Side-chain swaps in a nanobody designed against ribosome-binding factor A

The target is ribosome-binding factor A from Mycoplasmatota.

Target sequence: MSKIKTLRLEATIHKLLSQAISTEINNSLIKTSVITAIKLSDDKSVAKIYIDCLIPNNIAKTLQAYKDATGVFRHVLSKHLTIRRIPQLVFYYDDSISKGAKIDQILAEIKQEKKENHE

Starting nanobody, numbered sequentially along the chain: QVQLQESGGGSVQAGGSLTLSCAASGYGFNILVMGWFRQAPGKENEGVAAIYRNGDSTTYADSVKGRFTISRDNAKDTVYLRMNSLKPEDTAIYYCASHVWPIDEPRVDYYWGQGTQVTVSS

Predicted structure:
Amino acid sequence: MSKIKTLRLEATIHKLLSQAISTEINNSLIKTSVITAIKLSDDKSVAKIYIDCLIPNNIAKTLQAYKDATGVFRHVLSKHLTIRRIPQLVFYYDDSISKGAKIDQILAEIKQEKKENHE
Amino acid sequence: QVQLQESGGGSVQAGGSLTLSCAASGYGFNILVMGWFRQAPGKENEGVAAIYRNGDSTTYADSVKGRFTISRDNAKDTVYLRMNSLKPEDTAIYYCASHVWPIDEPRVDYYWGQGTQVTVSS
């Protein structure tokens, strides 16, 4: 049960932070990046926020921009979450999803001989 | 479940122009960003341009700044890459790519199109 509740909380945090980037943030480095995943620590005291850029930019400056915007992000979370403490936000750059998807596509093209249904 | 379909590739002489398009189709997702990568023979994949749904913020590779423009159709999940002042070095297969957030899912997914060839003759 706690894993399902954790996944739901992670999805809610992801939604709230992504909406905040759209509506509350003016920083161009943040607006040219996406949050790809949220991972809560076991005790929920820390939220790891994974960031990717489709076109690589200055990663260090982008991460610093997220750190500088932490107050805005925590304010949005405090307004919409009913948990006792808003987790500490820690930002990481992680392009593993985009790299993995490209590899999978290349492999699929090698194997692909016939049309496939779109499902 | 998302499909990306590129179009607009072809052959052109140096100095010429081409416009690529990429349409995203499917349901149950939100587009976070769409953009273009290119793969030239013997080179690694290179990001070219991207446009974010966050107020249509854009990024460009240094090698194409001032020559390429990415834009988005306001009514559709379609992006365009207008390529002007094309050089032989721009010859590559161009792939559309996108980060999408499936509704009710905890993680972002990433999709690639099939690619479209751009060839620039000297």

All structures described here, and all gains, losses and neutral effects, are computational estimates rather than measurements.

In trial 1, V33I is expected to weaken the complex with the target. The binder's Val33, in CDR1, rests against target Val34 and Leu54, whereas the isoleucine variant has no reliably predicted binding arrangement. Isoleucine is also hydrophobic and only one methylene group larger, which suggests that there is little spare room here. The starting design remains the parent sequence, the best design so far and the basis for the next swap.

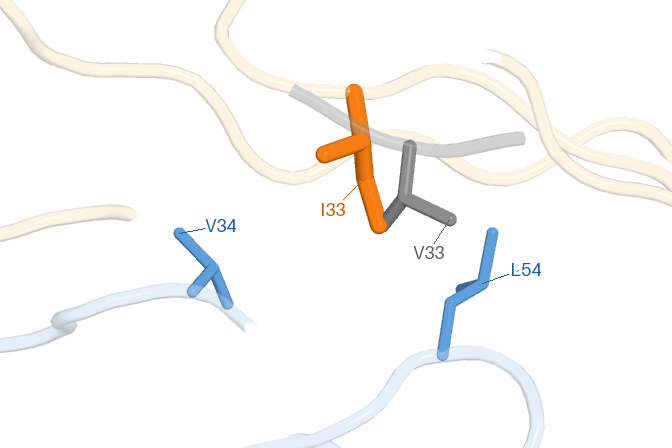
V33I beside target Val34 and Leu54, with the old side chain in gray, the new one in orange and target residues in blue. Throughout, dashed lines are the polar contacts of just the one model drawn; the description keeps to bonds found in a majority of the models.

Trial 2 places E105R in CDR3 and leaves predicted binding about as it is. Glutamate and arginine both only graze target Ala11. Elsewhere, binder Pro106, Arg107 and Trp112 gain contacts with target Ala11, Ala37 and Ile106, respectively, while binder Tyr110 loses target Ala101 and Trp112 loses Ala101 and Gln105. These changes may offset one another, and the swap is not kept.

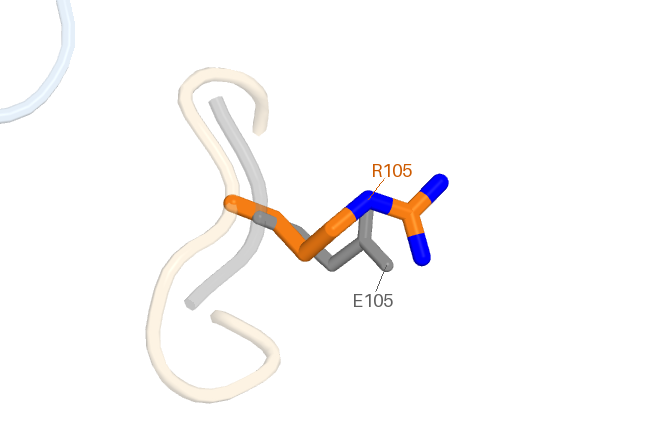
E105R, with no target residue near enough to be drawn.

If we introduce G35R in CDR1, as in trial 3, the prediction is much looser binding. The binder's Gly35 lies just within reach of target Leu54, and with arginine no dependable complex emerges. A long, charged side chain probably fits poorly where there was none, especially beside a hydrophobic residue. Glycine stays.

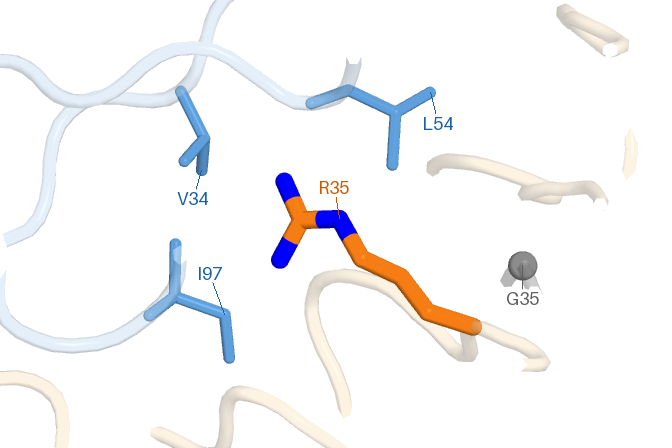
G35R with target Val34, Leu54 and Ile97.

As for A50H in trial 4, this variant is predicted to bind far more loosely than the parent sequence. Ala50, in the binder's CDR2, sits against target Leu54 and Ile55, but the histidine variant cannot be placed on the target with confidence. A methyl group likely suits this nonpolar patch better than a larger, polar ring, and alanine is retained.

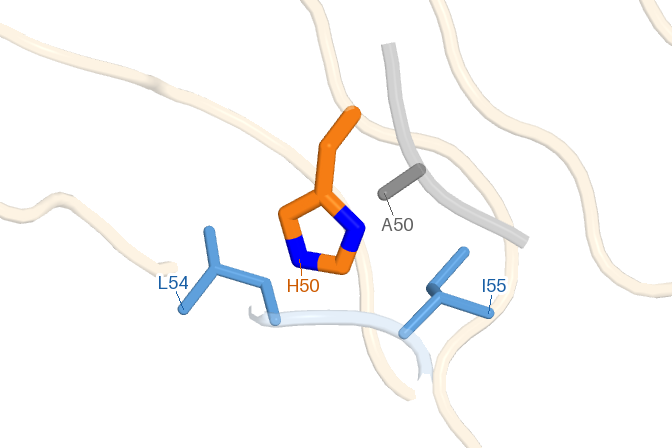
A50H with target Leu54 and Ile55.

In trial 5, the CDR3 swap V108H is expected to weaken the complex. The binder's Val108 packs against target Thr36 and shares a backbone-to-backbone hydrogen bond with it, whereas histidine hardly reaches that residue. The binder shifts, so that its Trp101 and Pro106 meet target Ala11 and Leu7. Meanwhile its Ala50 and Asn54 leave target Ile55 and Lys31, and its Tyr52 loses a hydrogen bond to the target's Leu54 backbone. Valine, which is kept, favors an extended backbone and may thereby support pairing with the target strand.

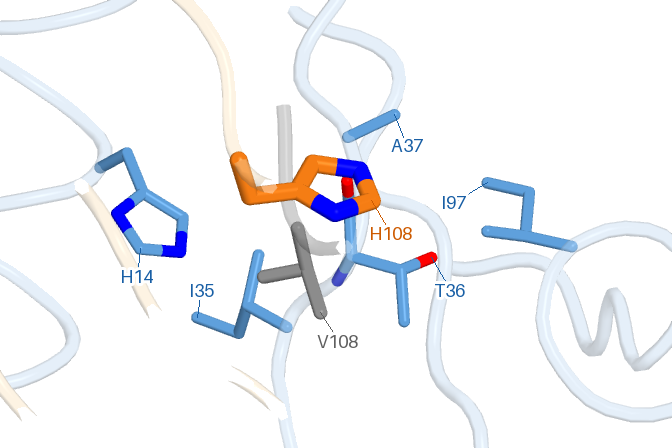
V108H with target His14, Ile35, Thr36, Ala37 and Ile97.

Trial 6 puts T58I + H99N in the binder and weakens predicted binding. Thr58 in CDR2 only skims target Thr32, while His99 in CDR3 lies against target Val34 and Asp52 and hydrogen-bonds to the latter. The variant has no trustworthy modelled arrangement and is dropped. The shorter asparagine may fail to replace histidine's contacts, but the effects of the two swaps cannot be separated.

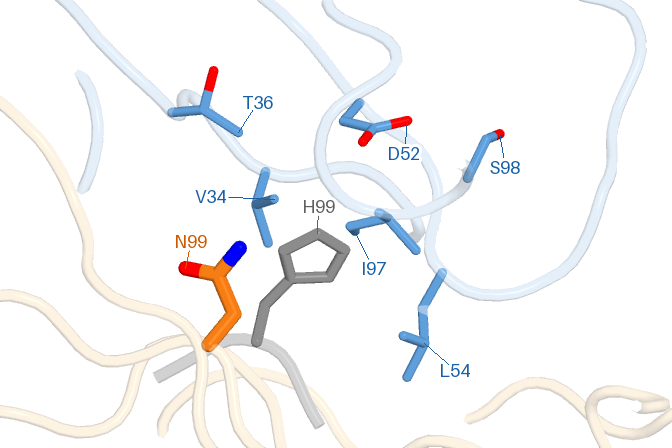
H99N with target residues including Val34, Asp52 and Leu54.

Introducing S57I in trial 7 gives looser predicted binding. Ser57, in the binder's CDR2, contacts target Lys31, and with isoleucine the binder's placement becomes uncertain. A bulky, branched side chain may crowd this spot beside the lysine. The parent sequence is unchanged.

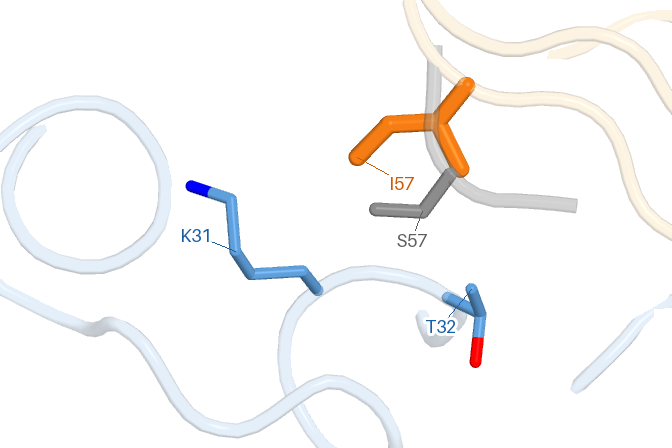
S57I with target Lys31 and Thr32.

With E105D in trial 8, the binder is predicted to hold the target far more loosely, and the swap is discarded. Aspartate keeps the charge of this CDR3 residue and shortens it by one methylene group, yet no reliable complex results. Since Glu105 scarcely meets target Ala11 and arginine is tolerated in its place, the contacts do not explain the loss.

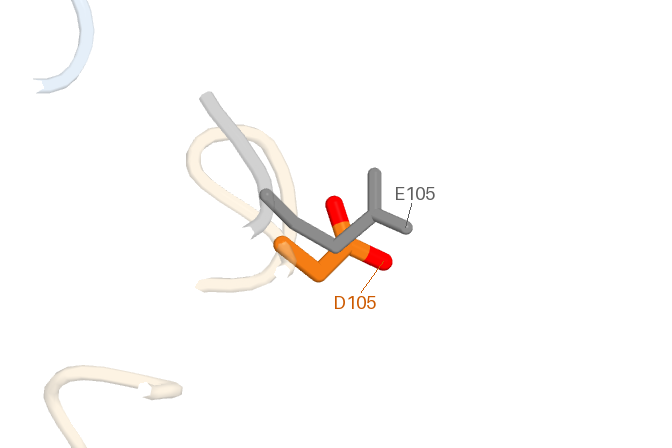
E105D, with no target residue close enough to appear.

In trial 9, P106W is expected to weaken the complex greatly. The binder's Pro106 makes only glancing contact with target Ala11 and His14, and the tryptophan variant has no well-defined position on the target. Proline restricts the backbone and may help shape CDR3, or the large indole may simply not fit. Proline stays.

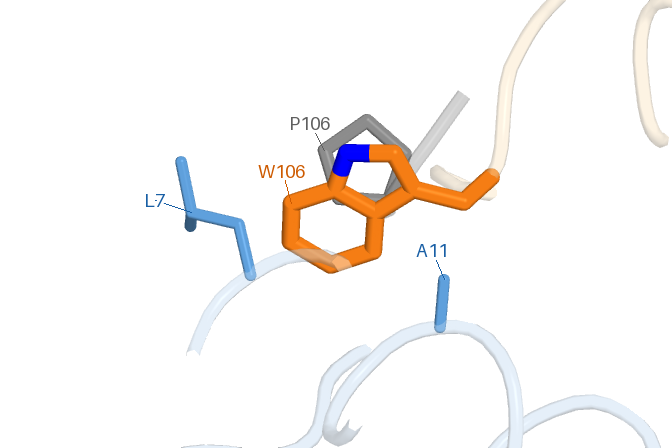
P106W with target Leu7 and Ala11.

Trial 10 places V108W in CDR3 and weakens modelled binding. Valine's packing and backbone hydrogen bond with target Thr36 give way to an uncertain arrangement, and the swap is dropped. Both histidine and tryptophan fare worse here, suggesting that a compact, branched side chain suits this strand contact better than an aromatic ring.

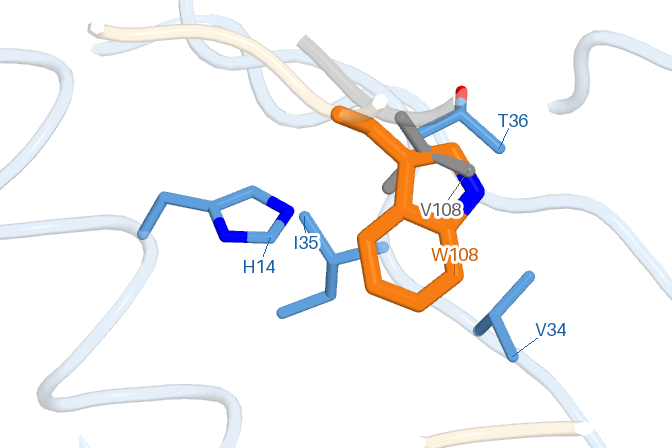
V108W with target His14, Val34, Ile35 and Thr36.

If we introduce R107K, as in trial 11, predicted binding holds about steady. Either residue gives this CDR3 position a positive charge and only brushes target Thr36 and Ala37. Binder Asn54, Tyr110 and Trp112 lose their respective contacts with target Lys31, Ala101 and Gln105, apparently at little cost. The parent sequence keeps arginine.

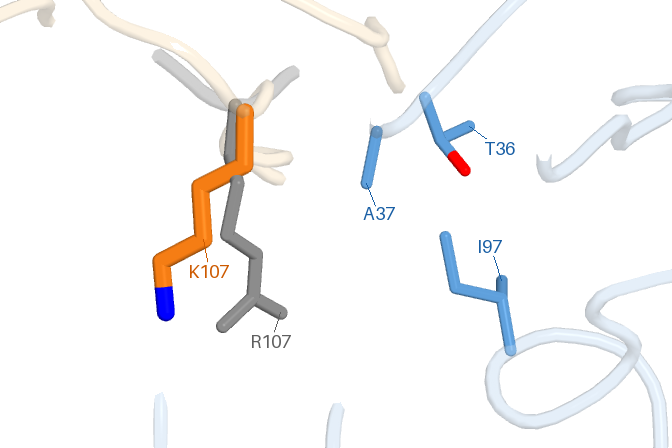
R107K with target Thr36, Ala37 and Ile97.

As for S57A + D109E in trial 12, the variant is predicted to bind more tightly and becomes the parent sequence. Ala57 in CDR2 keeps serine's contact with target Lys31, while position 109 in CDR3 has no persistent target contact before or after. Binder Arg53 gains hydrogen bonds to the backbone of target Lys31 and Ser33, and binder Asp56 forms a salt bridge with Lys31. Binder Ala50 and Asn54 lose contact with target Ile55 and Lys31, respectively. Alanine, unlike isoleucine, may be small enough to let CDR2 settle around the lysine, although neither swap can be credited alone.

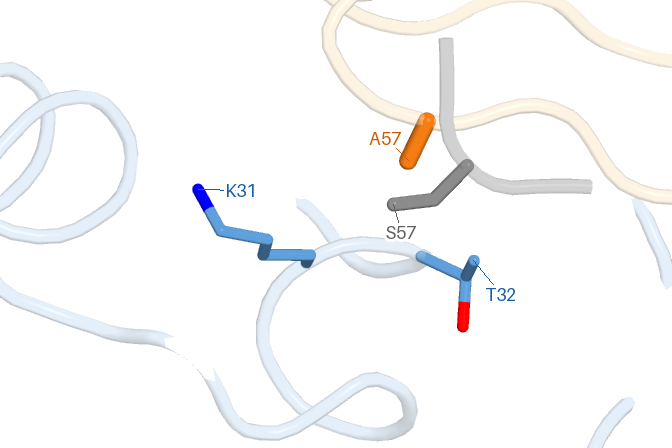
S57A with target Lys31 and Thr32.

In trial 13, G35R + Y52F is expected to weaken the complex severely. Binder Gly35 is at the margin of target Leu54, while Tyr52 in CDR2 covers target Thr32, Ser33 and Val34 and hydrogen-bonds to the Thr32 backbone. The variant cannot be positioned reliably and is not kept. Phenylalanine lacks tyrosine's hydrogen-bonding hydroxyl, but G35R alone already causes a large predicted loss, so the result says little about Y52F.

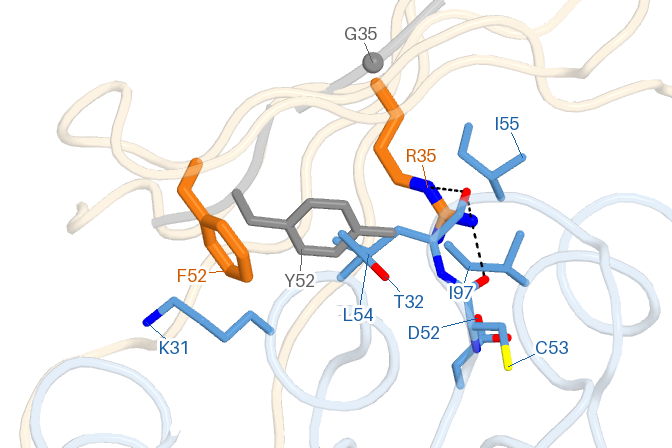
Y52F and G35R with target residues including Lys31, Thr32, Leu54 and Ile97.

Trial 14 puts V33L in CDR1 and weakens computed binding. Leucine still touches target Val34 and Leu54, but the binder moves and its Tyr110 loses target Leu54 and Ser98. Together with V33I, this suggests that extra bulk at position 33 is hard to accommodate without disturbing other parts of the interface. Valine is retained.

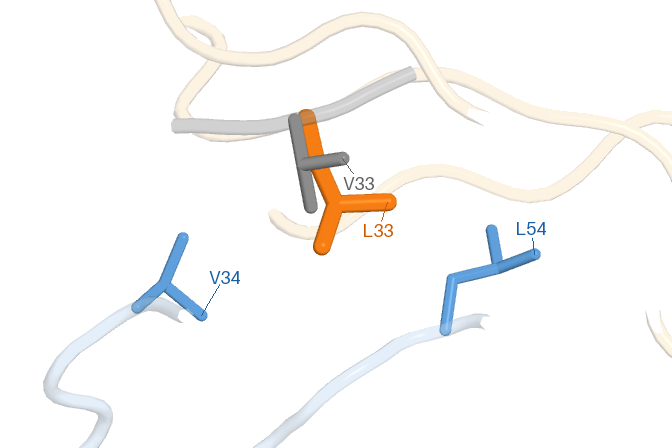
V33L with target Val34 and Leu54.

Introducing Y110F in trial 15 gives tighter predicted binding. Tyr110, in the binder's CDR3, lies against target Leu54, Ile97, Ser98 and Ala101, and phenylalanine keeps all of these except Ala101. No new contact accounts for the gain. Tyrosine makes no hydrogen bond to the target here, so removing its hydroxyl may lower the cost of burying the ring beside leucine and isoleucine. The swap joins the parent sequence.

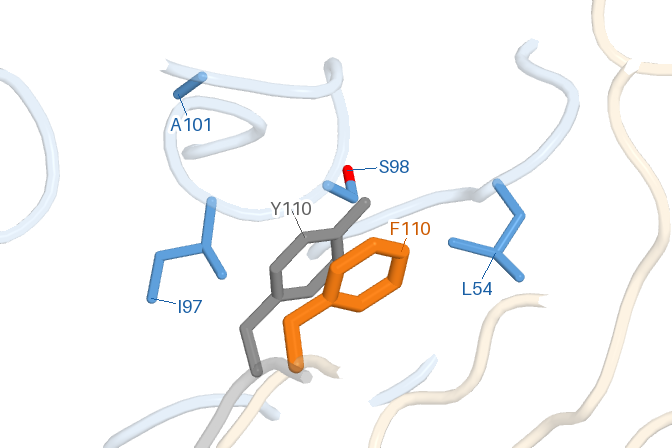
Y110F with target Leu54, Ile97, Ser98 and Ala101.

With R53L in trial 16, the binder is predicted to bind much like the parent sequence. Arg53 in CDR2 hydrogen-bonds to the backbone of target Lys31 and Ser33, whereas leucine makes no lasting contact. Binder Asn54 gains a backbone hydrogen bond to target Ser22, and binder Trp112 gains contact with target Ala101. Either these compensate or the arginine's bonds contribute little. The swap is not carried forward.

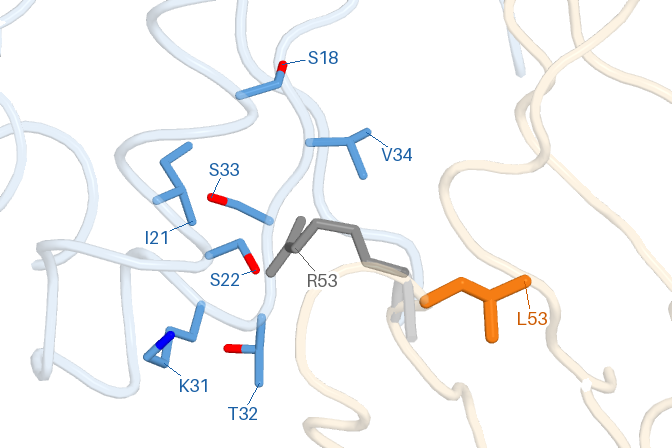
R53L with target residues including Ser22, Lys31 and Ser33.

In trial 17, L32V + F110V is expected to weaken the complex greatly. Binder Leu32 in CDR1 contacts target Val34, and Phe110 in CDR3 contacts target Leu54, Ile97 and Ser98. With valine at both positions, no convincing complex is predicted. The smaller side chains probably leave hydrophobic surfaces poorly covered, though the loss cannot be assigned to either one. Neither swap is kept.

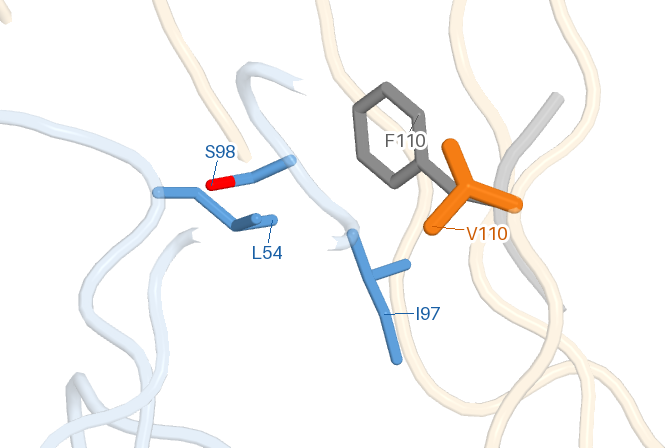
F110V with target Leu54, Ile97 and Ser98.

Trial 18 places Y52S in CDR2 and greatly strengthens predicted binding. In the parent sequence, Tyr52 lies across target Thr32, Ser33 and Val34 and hydrogen-bonds to the backbone of Thr32 and Leu54. Serine instead contacts target Lys31, and the binder repositions. Its Val33 gains target Thr32 and its Ala57 and Thr59 reach target Ser28, while its framework Phe37 leaves target Leu54. Despite its own contacts, the tyrosine ring may have held CDR2 away from the target helix bearing Ser28. The swap is kept.

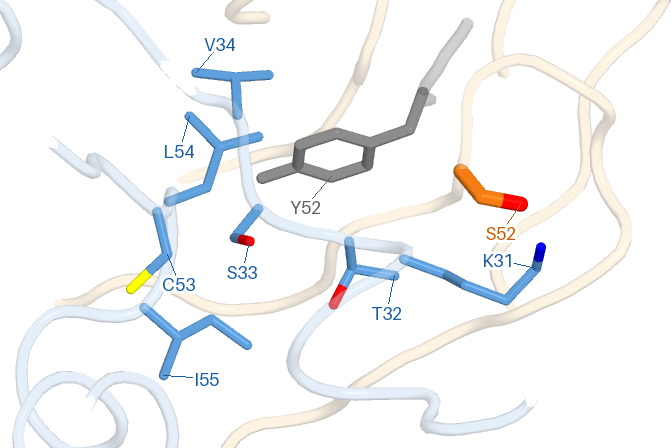
Y52S with target residues including Lys31, Thr32, Ser33, Val34 and Leu54.

The best design overall carries Y52S + S57A + D109E + Y110F. It is predicted to bind far better than the starting design, and its interface is modelled with confidence.

Final sequence: QVQLQESGGGSVQAGGSLTLSCAASGYGFNILVMGWFRQAPGKENEGVAAISRNGDATTYADSVKGRFTISRDNAKDTVYLRMNSLKPEDTAIYYCASHVWPIDEPRVEFYWGQGTQVTVSS

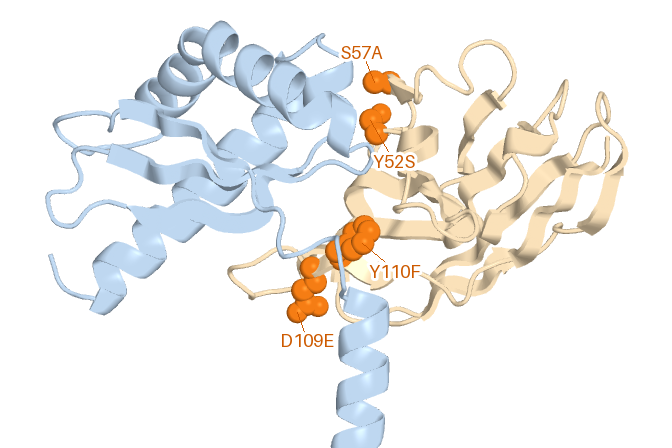
The whole final complex, with the target in pale blue, the binder in pale orange and the side chains that differ from the start as orange spheres.

The predictions favor a binder that covers target Val34, Leu54 and Ile97 with closely fitted nonpolar side chains, supplied here by Leu32, Val33, Ala50 and Phe110. Valine is preferred to its larger relatives at position 33, and phenylalanine to tyrosine at 110. In CDR2, small residues at 52 and, less certainly, 57 suit the target helix from Ser28 to Thr32, where binder Asp56 pairs with Lys31 and binder Thr59 hydrogen-bonds to Thr32. In CDR3, Val108 pairs with the backbone of target Thr36, and His99 hydrogen-bonds to target Asp52. Binder Trp101 and Pro106 at target His14, Arg107 at target Asp94, and Trp112 at target Ala101 and Lys102 complete the modelled interface.

The predictions disfavor added bulk at binder positions 33, 35, 50, 57 and 108, as well as aspartate at 105, tryptophan at 106, and the pairs T58I + H99N and L32V + F110V. On this surface, a side chain that lets the surrounding loop fit appears to be worth more than one that makes extensive contacts of its own.